# Designing a minibinder for inositol polyphosphate multikinase

How do you cover a greasy surface without stranding the polar groups within it? This site on inositol polyphosphate multikinase, from flowering plants (Mesangiospermae), mixes aromatic rings and leucines with exposed backbone and charges of both signs. Burying the former is generally favorable, but the latter need new partners when they lose water.

The target sequence: MLQRPEHQVAGHEAGSGTLGPLIDGSGNFYKPLNPSDERGAHELAFYTSFYSDTQVPQSIRSSFFPSFGGTRILPVPDSPDLLLPHLVLGDLLHAYSYPCVMDVKMGARTWYPSASEKDFAKYWKKDLESTTPLLGFRISGLQVHHESGRWKPYRDKVRKYTVTDVRQSLRQFVSKNPDKTPPDCALASSVYGGSNGILAQLLQLKSWFEDQTLFHFYSTSLLIAYDKGGKAAQVKLIDFAHVMKGEGIIDHNFLGGLCSFIKWVSEILTDSDPEAAAGPAEPEATVGPTENETH

The starting 85-residue binder: MTEEELKERVFRMLEEYYESGESSPLRGAPKEEIFEPVFKRAMHLIKNVEVSVDFATRELAEVKERDEEFVREVVELVREYFEEQ

Modelled complex:
């Protein structure tokens, strides 16, 4: 049975007058392809190309990308006589009982090279109103489950968080009670730390981005999630409407944002549990390709 | 020198670059929407993230869609500032 997702923290929700995603409770996430919007076609093309590309390691696909099952024609929830194709993706939250989720828009800019002047102005304005130009990322939405219910700050406020607000929110994300001042960070070691935690996964992703020159990811998010009690942490890339060919060049915009995000997660973990942050140290601060490579 | 003095020097370098070049600021955006973010991102990359000069140069050059040699001069000045602190 198709139903609306309960734990969507960013993007358009079903019933807002626009098309929204569906889930089936069997592990599938259905993203509608709006025929009046080129972004759906671009994202379908990305998934189709990405999943057939032999240069992408299987471990990278399985660890950091939603599974892709092609397309399926389904009725639209608000107009059941209307049938539209939908992307068939793995439901990242399917096995979760009480998901805590954060959407992190990556890059020091979100506008892509082929953007029209209208789209450039729109995206750059959003970037300037946020931490994007400074930090190389911004938070687009988050929620935390705790004993008194679901804590979910308003998306319009989250999108405009200051640097101080972003640091606070990363602490709130791993707190049993995010409303406390200061946030308790009680789950920092279990969520951010450990060999299967967020920091370890981000470092693995960083290693791939230091070498990969196949794709440049614009306006792509990291979806950071864990289940109640700090279990089952995952890092996934989502939203591929503006992925461009890398043409042999490192994605410095995404990688720079990723490095900034890793630094802050590591610092919060260290402040909360110094022994949990004692994982592999980064080598001396050479980031990106070697100085001798040219493209 | 102080951080404010560093910012003024970086802004003069950016101003001279934009006045001497044949191309306009980033897609016609106002200078204040470019200069402040470039300065603050360079400071953050060098001081807080601690990336290499080469990486910071390439990342900032992508945002400005401009000459890496010029951007490197800005990044090097920021690096030198923090070495003196």
């Amino acid at each position: 049975m198709l139903q609306r997702p309960e734990h969507q923290v960013a993007g358009h929700e079903a019933g807002s007058g626009t098309l929204g995603p569906l889930i089936d409770g069997s592990g599938n996430f259905y993203k509608p392809l709006n025929p009046s919007d080129e972004r759906g076609a671009h994202e379908l093309a990305f998934y189709t190309s990405f999943y057939s590309d032999t240069q992408v390691p299987q471990s990278i696909r399985s660890s950091f990308f939603p599974s892709f099952g092609g397309t399926r024609i389904l009725p639209v929830p608000d107009s059941p006589d209307l049938l539209l194709p939908h992307l068939v993706l793995g439901d990242l939250l399917h096995a979760y009982s009480y998901p805590c989720v954060m959407d992190v828009k990556m890059g020091a800019r979100t506008w892509y090279p082929s953007a029209s002047e209208k789209d450039f102005a729109k995206y750059w304005k959003k970037d300037l109103e946020s931490t994007t130009p400074l930090l190389g990322f911004r938070i687009s939405g988050l929620q935390v489950h705790h004993e008194s219910g679901r804590w979910k700050p308003y998306r319009d406020k989250v999108r405009k968080y200051t640097v101080t607000d972003v640091r606070q929110s990363l602490r709130q994300f791993v707190s049993k009670n995010p409303d406390k001042t200061p946030p308790d960070c009680a789950l920092a070691s279990s969520v951010y730390g450990g060999s299967n935690g967020i920091l370890a996964q981000l470092l693995q992703l960083k290693s791939w981005f230091e070498d990969q020159t196949l794709f440049h990811f614009y306006s792509t998010s990291l979806l950071i999630a864990y289940d109640k009690g700090g279990k089952a942490a995952q890092v996934k890339l989502i939203d591929f409407a503006h992925v461009m060919k890398g043409e042999g060049i490192i994605d410095h915009n995404f990688l720079g944002g990723l490095c900034s995000f890793i630094k802050w997660v590591s610092e919060i973990l260290t402040d909360s549990d110094p022994e949990a942050a004692a994982g592999p140290a980064e080598p001396e601060a050479t980031v990106g390709p070697t100085e001798n490579e040219t493209h | 020198m102080t951080e404010e003095e560093l910012k003024e020097r970086v802004f003069r370098m950016l101003e001279e670059y934009y006045e001497s070049g044949e191309s306009s600021p980033l897609r016609g955006a106002p200078k204040e929407e470019i200069f402040e973010p470039v300065f603050k991102r360079a400071m953050h990359l060098i001081k807080n993230v601690e990336v290499s000069v080469d990486f910071a140069t390439r990342e900032l050059a992508e945002v400005k869609e401009r000459d890496e040699e010029f951007v490197r001069e800005v990044v090097e000045l920021v690096r030198e500032y923090f070495e003196e602190q």

Every structure and binding outcome here comes from computational prediction rather than measurement. Each mutant is made from, and compared with, the best design so far, called the incumbent. Residues numbered above 100 below are the target's; all others are the binder's.

## Pro26 and Tyr44

Does proline in place of Leu26, with tyrosine in place of His44, help, hurt or do neither? It helps predicted binding, and both mutations carry forward.

Loop residue Pro26 keeps leucine's contacts with the target's Trp111 and Phe120 and adds Trp124, which the binder's Ile34 now also meets. On helix 2, Tyr44 still lies against Leu134 and Leu135 but gains hydrogen bonds to Ser260 and Trp264, plausibly through its longer reach. Either mutation could supply the benefit.

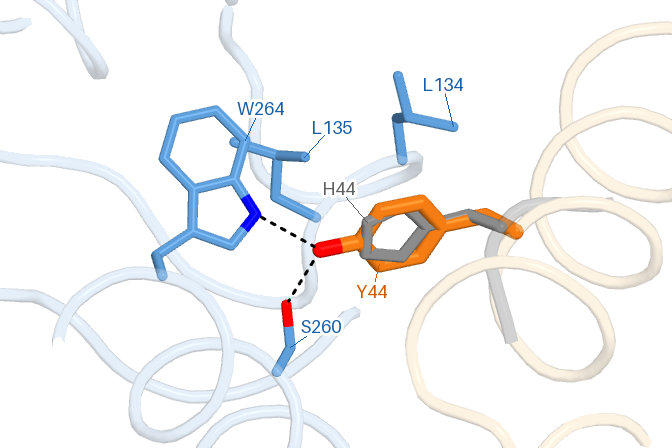
Tyrosine (orange) in place of His44 (gray), with target residues Leu134, Leu135, Ser260 and Trp264 (blue). These views use one predicted model apiece and draw its polar contacts as dashes; the discussion ignores those that don't recur across predictions.

## Trp29, Asn51 and Phe65

Is binding better with tryptophan in place of Ala29, asparagine in place of Val51 and phenylalanine in place of Glu65? No, it is predicted to be worse.

Among these loop residues, Trp29 extends beyond Trp124 to Phe120 and Ala121, position 51 stays unengaged, and Phe65 loses glutamate's Arg109 salt bridge and Trp111 contact. The binder shifts, breaking Arg27's hydrogen bonds to the target backbone. Added bulk may cost more than it gains.

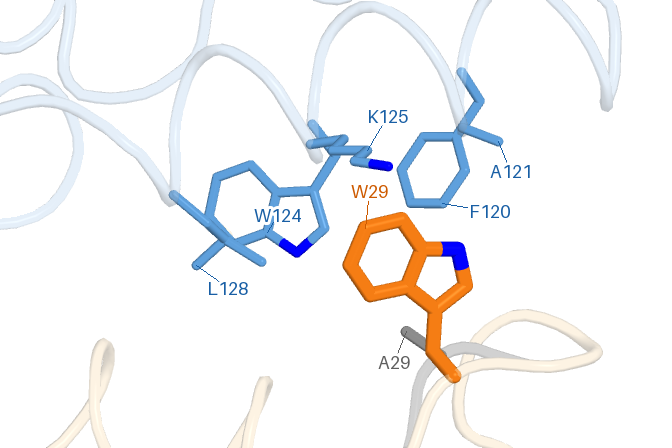
Tryptophan in place of Ala29, with the target's Phe120, Ala121 and Trp124.

## Val37, Asp59 and Ile74

Better, worse or tied: where does a mutant land with valine in place of Pro37, aspartate in place of Glu59 and isoleucine in place of Val74? The prediction is a tie, so the incumbent stays.

Val37 settles against Pro133, Asp59 on helix 3 trades His252 for a salt bridge with Arg109, and Ile74 on helix 4 has no lasting target contact. As the binder shifts, Glu62 loses its backbone hydrogen bond to Arg109, so gains and losses may cancel.

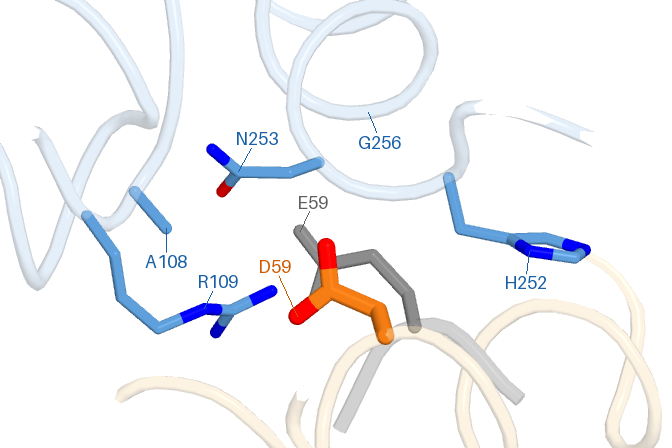
Aspartate in place of Glu59, with the target's Arg109 and His252.

## Gly50, Asp59 and Gln62

How would you rate glycine in place of Glu50, aspartate in place of Glu59 and glutamine in place of Glu62? Neutral, as modelled, and none is kept.

Glutamine removes a loop charge close to the target's negative Asp251. That probable relief may be offset, since Gly50 forfeits the Lys263 salt bridge and Asp59 only grazes His252.

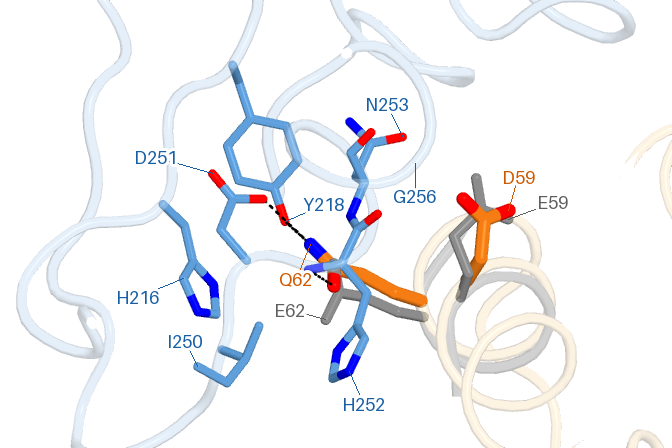
Glutamine in place of Glu62 and aspartate in place of Glu59, with the target's Asp251, His252 and Asn253.

## Gln44 and Tyr55

Does binding improve with glutamine in place of Tyr44 and tyrosine in place of Phe55? No, the prediction is far worse.

No reliable arrangement emerges, so new contacts are unknown. Glutamine removes the ring that covers Leu134 and Leu135, while tyrosine's hydroxyl might crowd the spot where Phe55 meets His252, Leu255 and Gly256.

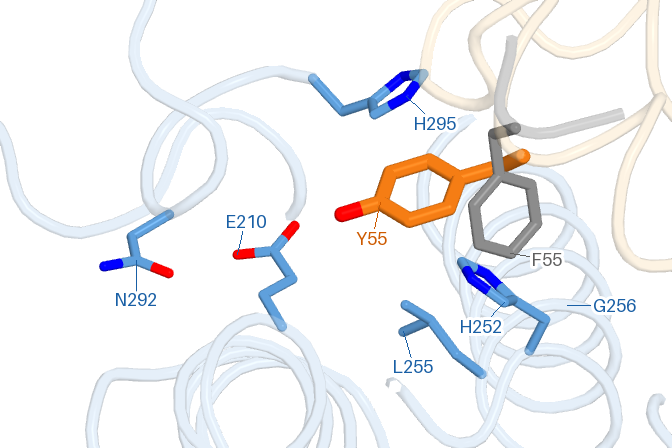
Tyrosine in place of Phe55, with the target's His252, Leu255 and Gly256.

## Gly27, Gln62 and Lys79

Is a mutant with glycine in place of Arg27, glutamine in place of Glu62 and lysine in place of Arg79 better, worse or tied? Tied, by computation, leaving the incumbent unchanged.

Gly27 gives up arginine's hydrogen bonds to the backbone of Pro113 and Ala115. Gln62 perhaps compensates by shedding the charge near Asp251 and bonding to Tyr218. Position 79 has no stable target contact either way.

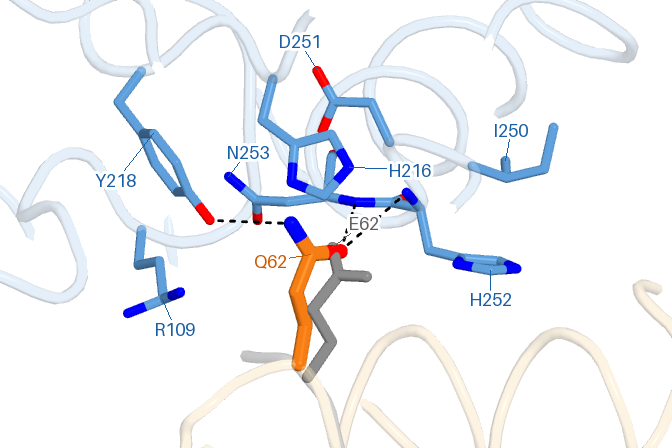
Glutamine in place of Glu62, with the target's Tyr218, Asp251 and Asn253.

## Lys58 and Arg65

Does lysine in place of Arg58, with arginine in place of Glu65, help, hurt or change nothing? It hurts predicted binding.

Lys58 preserves the His252 contact. Arg65 leaves Arg109 and Trp111 for Phe120 and a salt bridge with Glu117, and the shifted binder loses Arg27's hydrogen bonds. The reversed charge may pull the binder out of position.

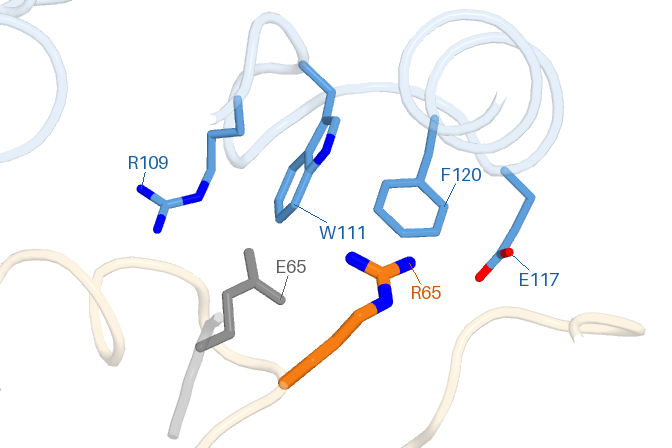
Arginine in place of Glu65, with the target's Arg109, Trp111, Glu117 and Phe120.

## Asp59, Gln62 and Ile74

Is binding better with aspartate in place of Glu59, glutamine in place of Glu62 and isoleucine in place of Val74? Yes, it is predicted to be better, and all three carry forward.

In a shifted pose, Gln62 rests against Arg109 and keeps its backbone hydrogen bond there, Asp59 loosens from His252, and Ile74 remains unengaged. Less repulsion from Asp251 is a plausible reason. Each mutation has already appeared in a tie, however, so its companions seem to matter, and none earns sole credit.

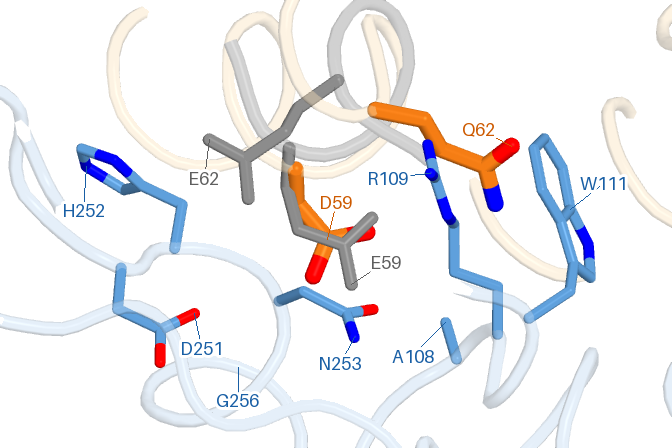
Glutamine in place of Glu62 and aspartate in place of Glu59, with the target's Arg109, Asp251 and His252.

## Leu27, Gln48 and Tyr62

Better, worse or tied: which describes leucine in place of Arg27, glutamine in place of Asn48 and tyrosine in place of Gln62? Worse, as modelled.

Leu27 touches Glu117 and Phe120, but its hydrocarbon side chain cannot replace arginine's hydrogen bonds. Tyr62 gains Trp111 while Pro26 loses it. Position 48 still only brushes Lys263.

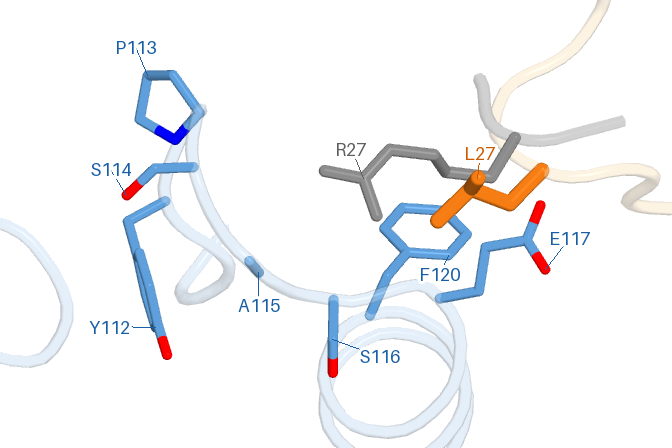
Leucine in place of Arg27, with the target's Pro113, Ala115, Glu117 and Phe120.

## Arg33 and Lys65

How would you rate arginine in place of Glu33 with lysine in place of Glu65? The pair is predicted to hurt.

On helix 2, Arg33 keeps Leu128 but loses glutamate's packing and hydrogen bond with Trp124. That fits the chemistry, since tryptophan's ring NH needs an acceptor and arginine is a donor. Lys65 leaves Trp111, and the binder shifts.

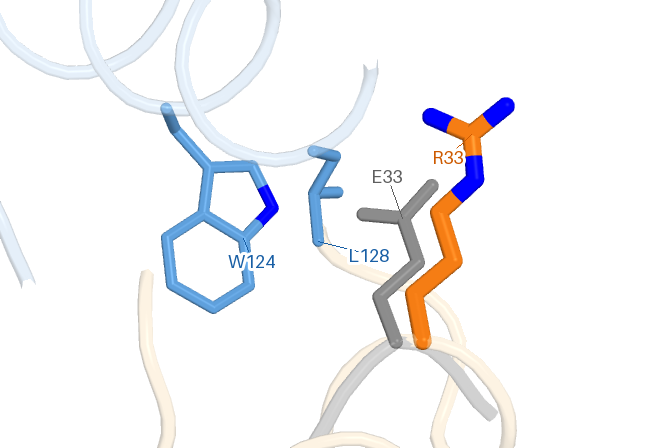
Arginine in place of Glu33, with the target's Trp124 and Leu128.

## Tyr27 and Tyr65

Does binding improve with tyrosine in place of both Arg27 and Glu65? No, it is expected to worsen.

Tyr65 retains Trp111, but Tyr27 exchanges Phe120 and the bonds to the target backbone for contact with Glu117. The shifted binder also loses Gln62's hydrogen bond to Arg109. Nearby target rings apparently do not guarantee a home for another.

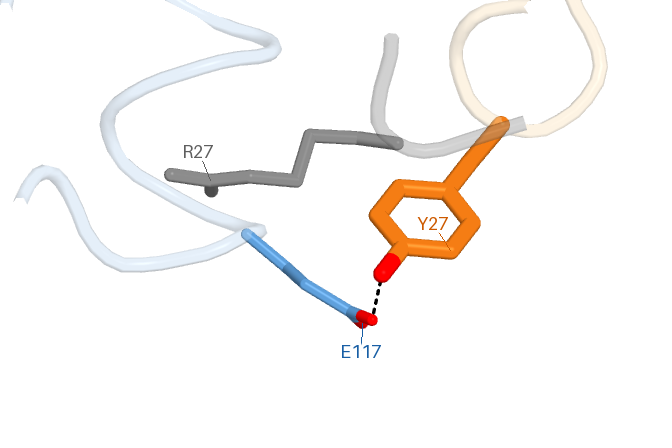
Tyrosine in place of Arg27, with the target's Glu117 and the old binder laid onto the new pose.

## Asp33 and Asn55

Is a mutant with aspartate in place of Glu33 and asparagine in place of Phe55 better, worse or tied? Worse, by prediction.

Asp33 still touches Trp124 and Leu128 but seems too short for the hydrogen bond. On helix 3, small, polar Asn55 abandons the patch that phenylalanine covers at His252, Leu255 and Gly256.

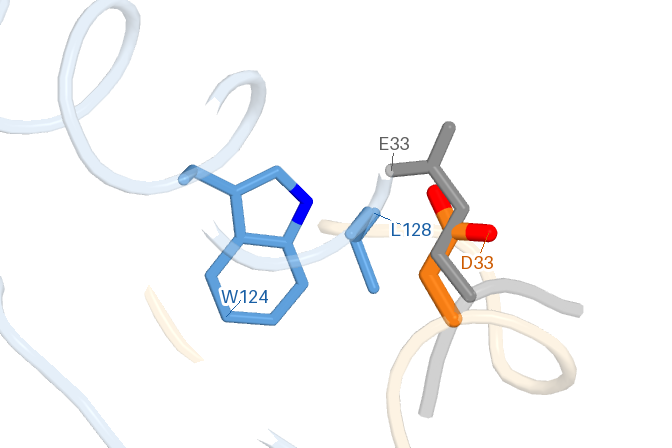
Aspartate in place of Glu33, with the target's Trp124 and Leu128.

## Pro29 and Asp33

Does proline in place of Ala29, with aspartate in place of Glu33, help, hurt or do neither? It hurts modelled binding.

Pro29 keeps alanine's Trp124 contact, but Asp33 again lacks the hydrogen bond, and Pro26 loses its aromatic partners. A second proline might bend this loop unfavorably.

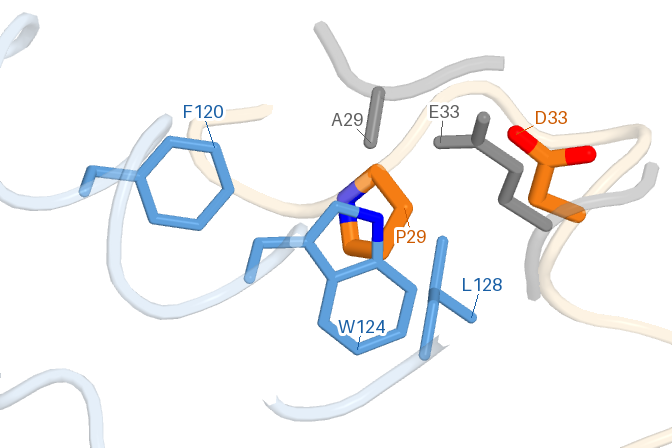
Aspartate in place of Glu33 and proline in place of Ala29, with the target's Phe120, Trp124 and Leu128.

## Lys33, Leu44 and Val55

Is binding better with lysine in place of Glu33, leucine in place of Tyr44 and valine in place of Phe55? No, it is predicted to be far worse.

The binder cannot be placed with confidence. These side chains cannot reproduce the incumbent's hydrogen bonds or flat aromatic faces, so several anchors probably weaken together.

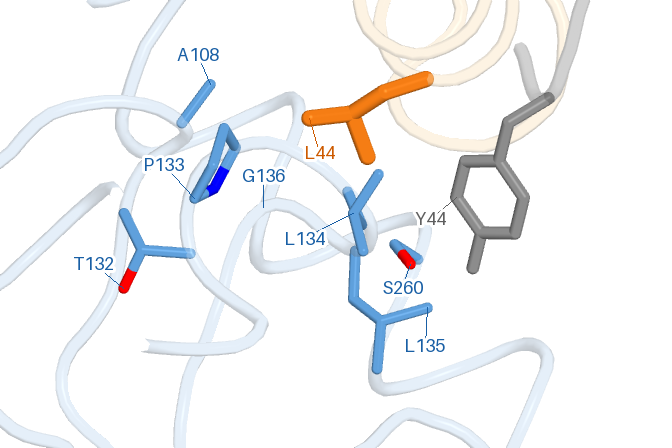
Leucine in place of Tyr44, with the target's Leu134, Leu135 and Ser260.

## Lys27, Glu41 and Asn59

Better, worse or tied: what about lysine in place of Arg27, glutamate in place of Arg41 and asparagine in place of Asp59? Far worse, by computation.

There is no trustworthy pose to explain this. In the incumbent, Arg41 on helix 2 touches Ala108 and hydrogen-bonds to the backbone of Leu134, a donor role that glutamate presumably cannot fill.

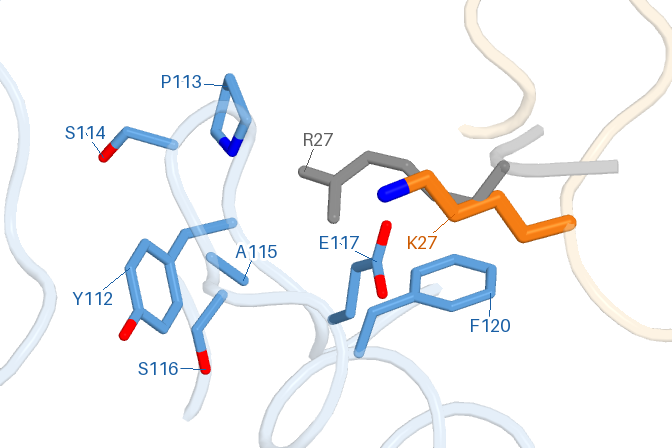
Lysine in place of Arg27, laid onto the incumbent's pose, with the target's Pro113, Ala115 and Phe120.

## Glu27, His41 and Ser59

How would you rate glutamate in place of Arg27, histidine in place of Arg41 and serine in place of Asp59? They hurt predicted binding greatly.

His41 still bonds to the target backbone, and Ser59 gains a bond to His252. Glu27, however, loses arginine's hydrogen bonds and brings negative charge near Glu117. That repulsion may contribute, as may the shift that breaks Glu33's bond to Trp124.

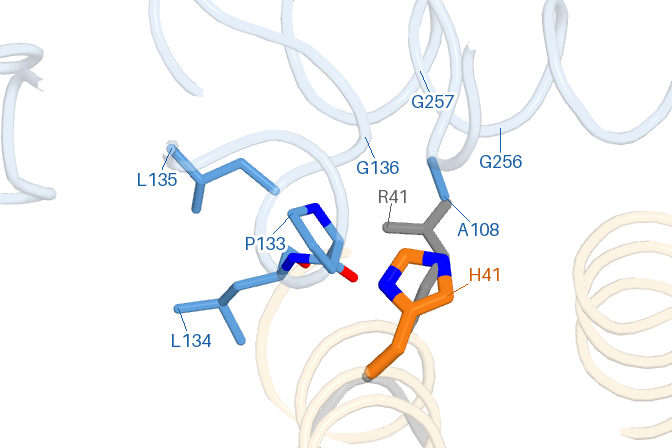
Histidine in place of Arg41, with the target's Ala108, Pro133 and Leu134.

## Ser33, Ile37 and Tyr65

Does binding improve with serine in place of Glu33, isoleucine in place of Pro37 and tyrosine in place of Glu65? No, the prediction is worse.

Ile37 meets Leu128 and Pro133 more fully than proline does, but the binder shifts, and neither Ser33 nor Tyr65 holds the target. The extra packing seemingly cannot repay the glutamates' lost tryptophan contacts.

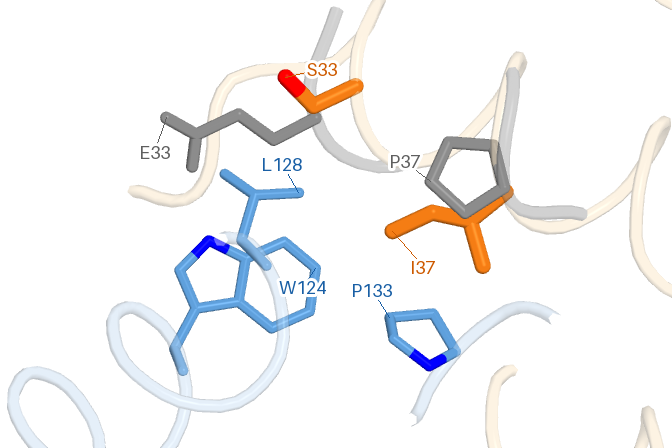
Isoleucine in place of Pro37 and serine in place of Glu33, with the target's Trp124, Leu128 and Pro133.

## What this target wants

The best design carries Pro26, Tyr44, Asp59, Gln62 and Ile74. It is predicted to bind far better than the start, with a confidently modelled interface.

Its sequence: MTEEELKERVFRMLEEYYESGESSPPRGAPKEEIFEPVFKRAMYLIKNVEVSVDFATRDLAQVKERDEEFVREIVELVREYFEEQ

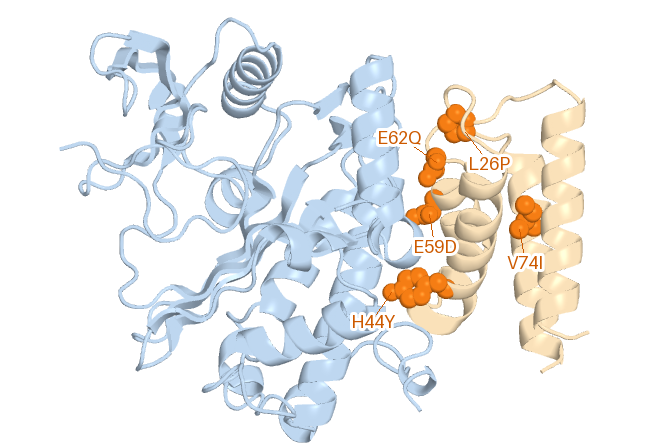
The final complex, with the target pale blue, the binder pale orange and side chains that differ from the start as orange spheres.

The predictions favor compact nonpolar residues, Pro26, Ala29 and Ile34, against the target's aromatic patch around Trp124, with full-length Glu33 accepting that tryptophan's hydrogen bond. They favor rings at two other places: Tyr44 covers Leu134 and Leu135 while bonding to Ser260 and Trp264, and Phe55 covers His252, Leu255 and Gly256. Val49, Glu50 and Arg58 add contacts along that same target helix.

Around these, the favored pattern has Arg27 and Arg41 donating hydrogen bonds to target backbone, uncharged Gln62 avoiding repulsion from Asp251, and Glu65 beside Trp111. Arg27 and Glu50 each give way to glycine in a tied mutant, so neither appears indispensable.

The predictions discourage replacing Glu33, Tyr44, Phe55 or Glu65, and putting acids at positions 27 or 41. Because every mutant combines mutations, these preferences for single positions remain inferences.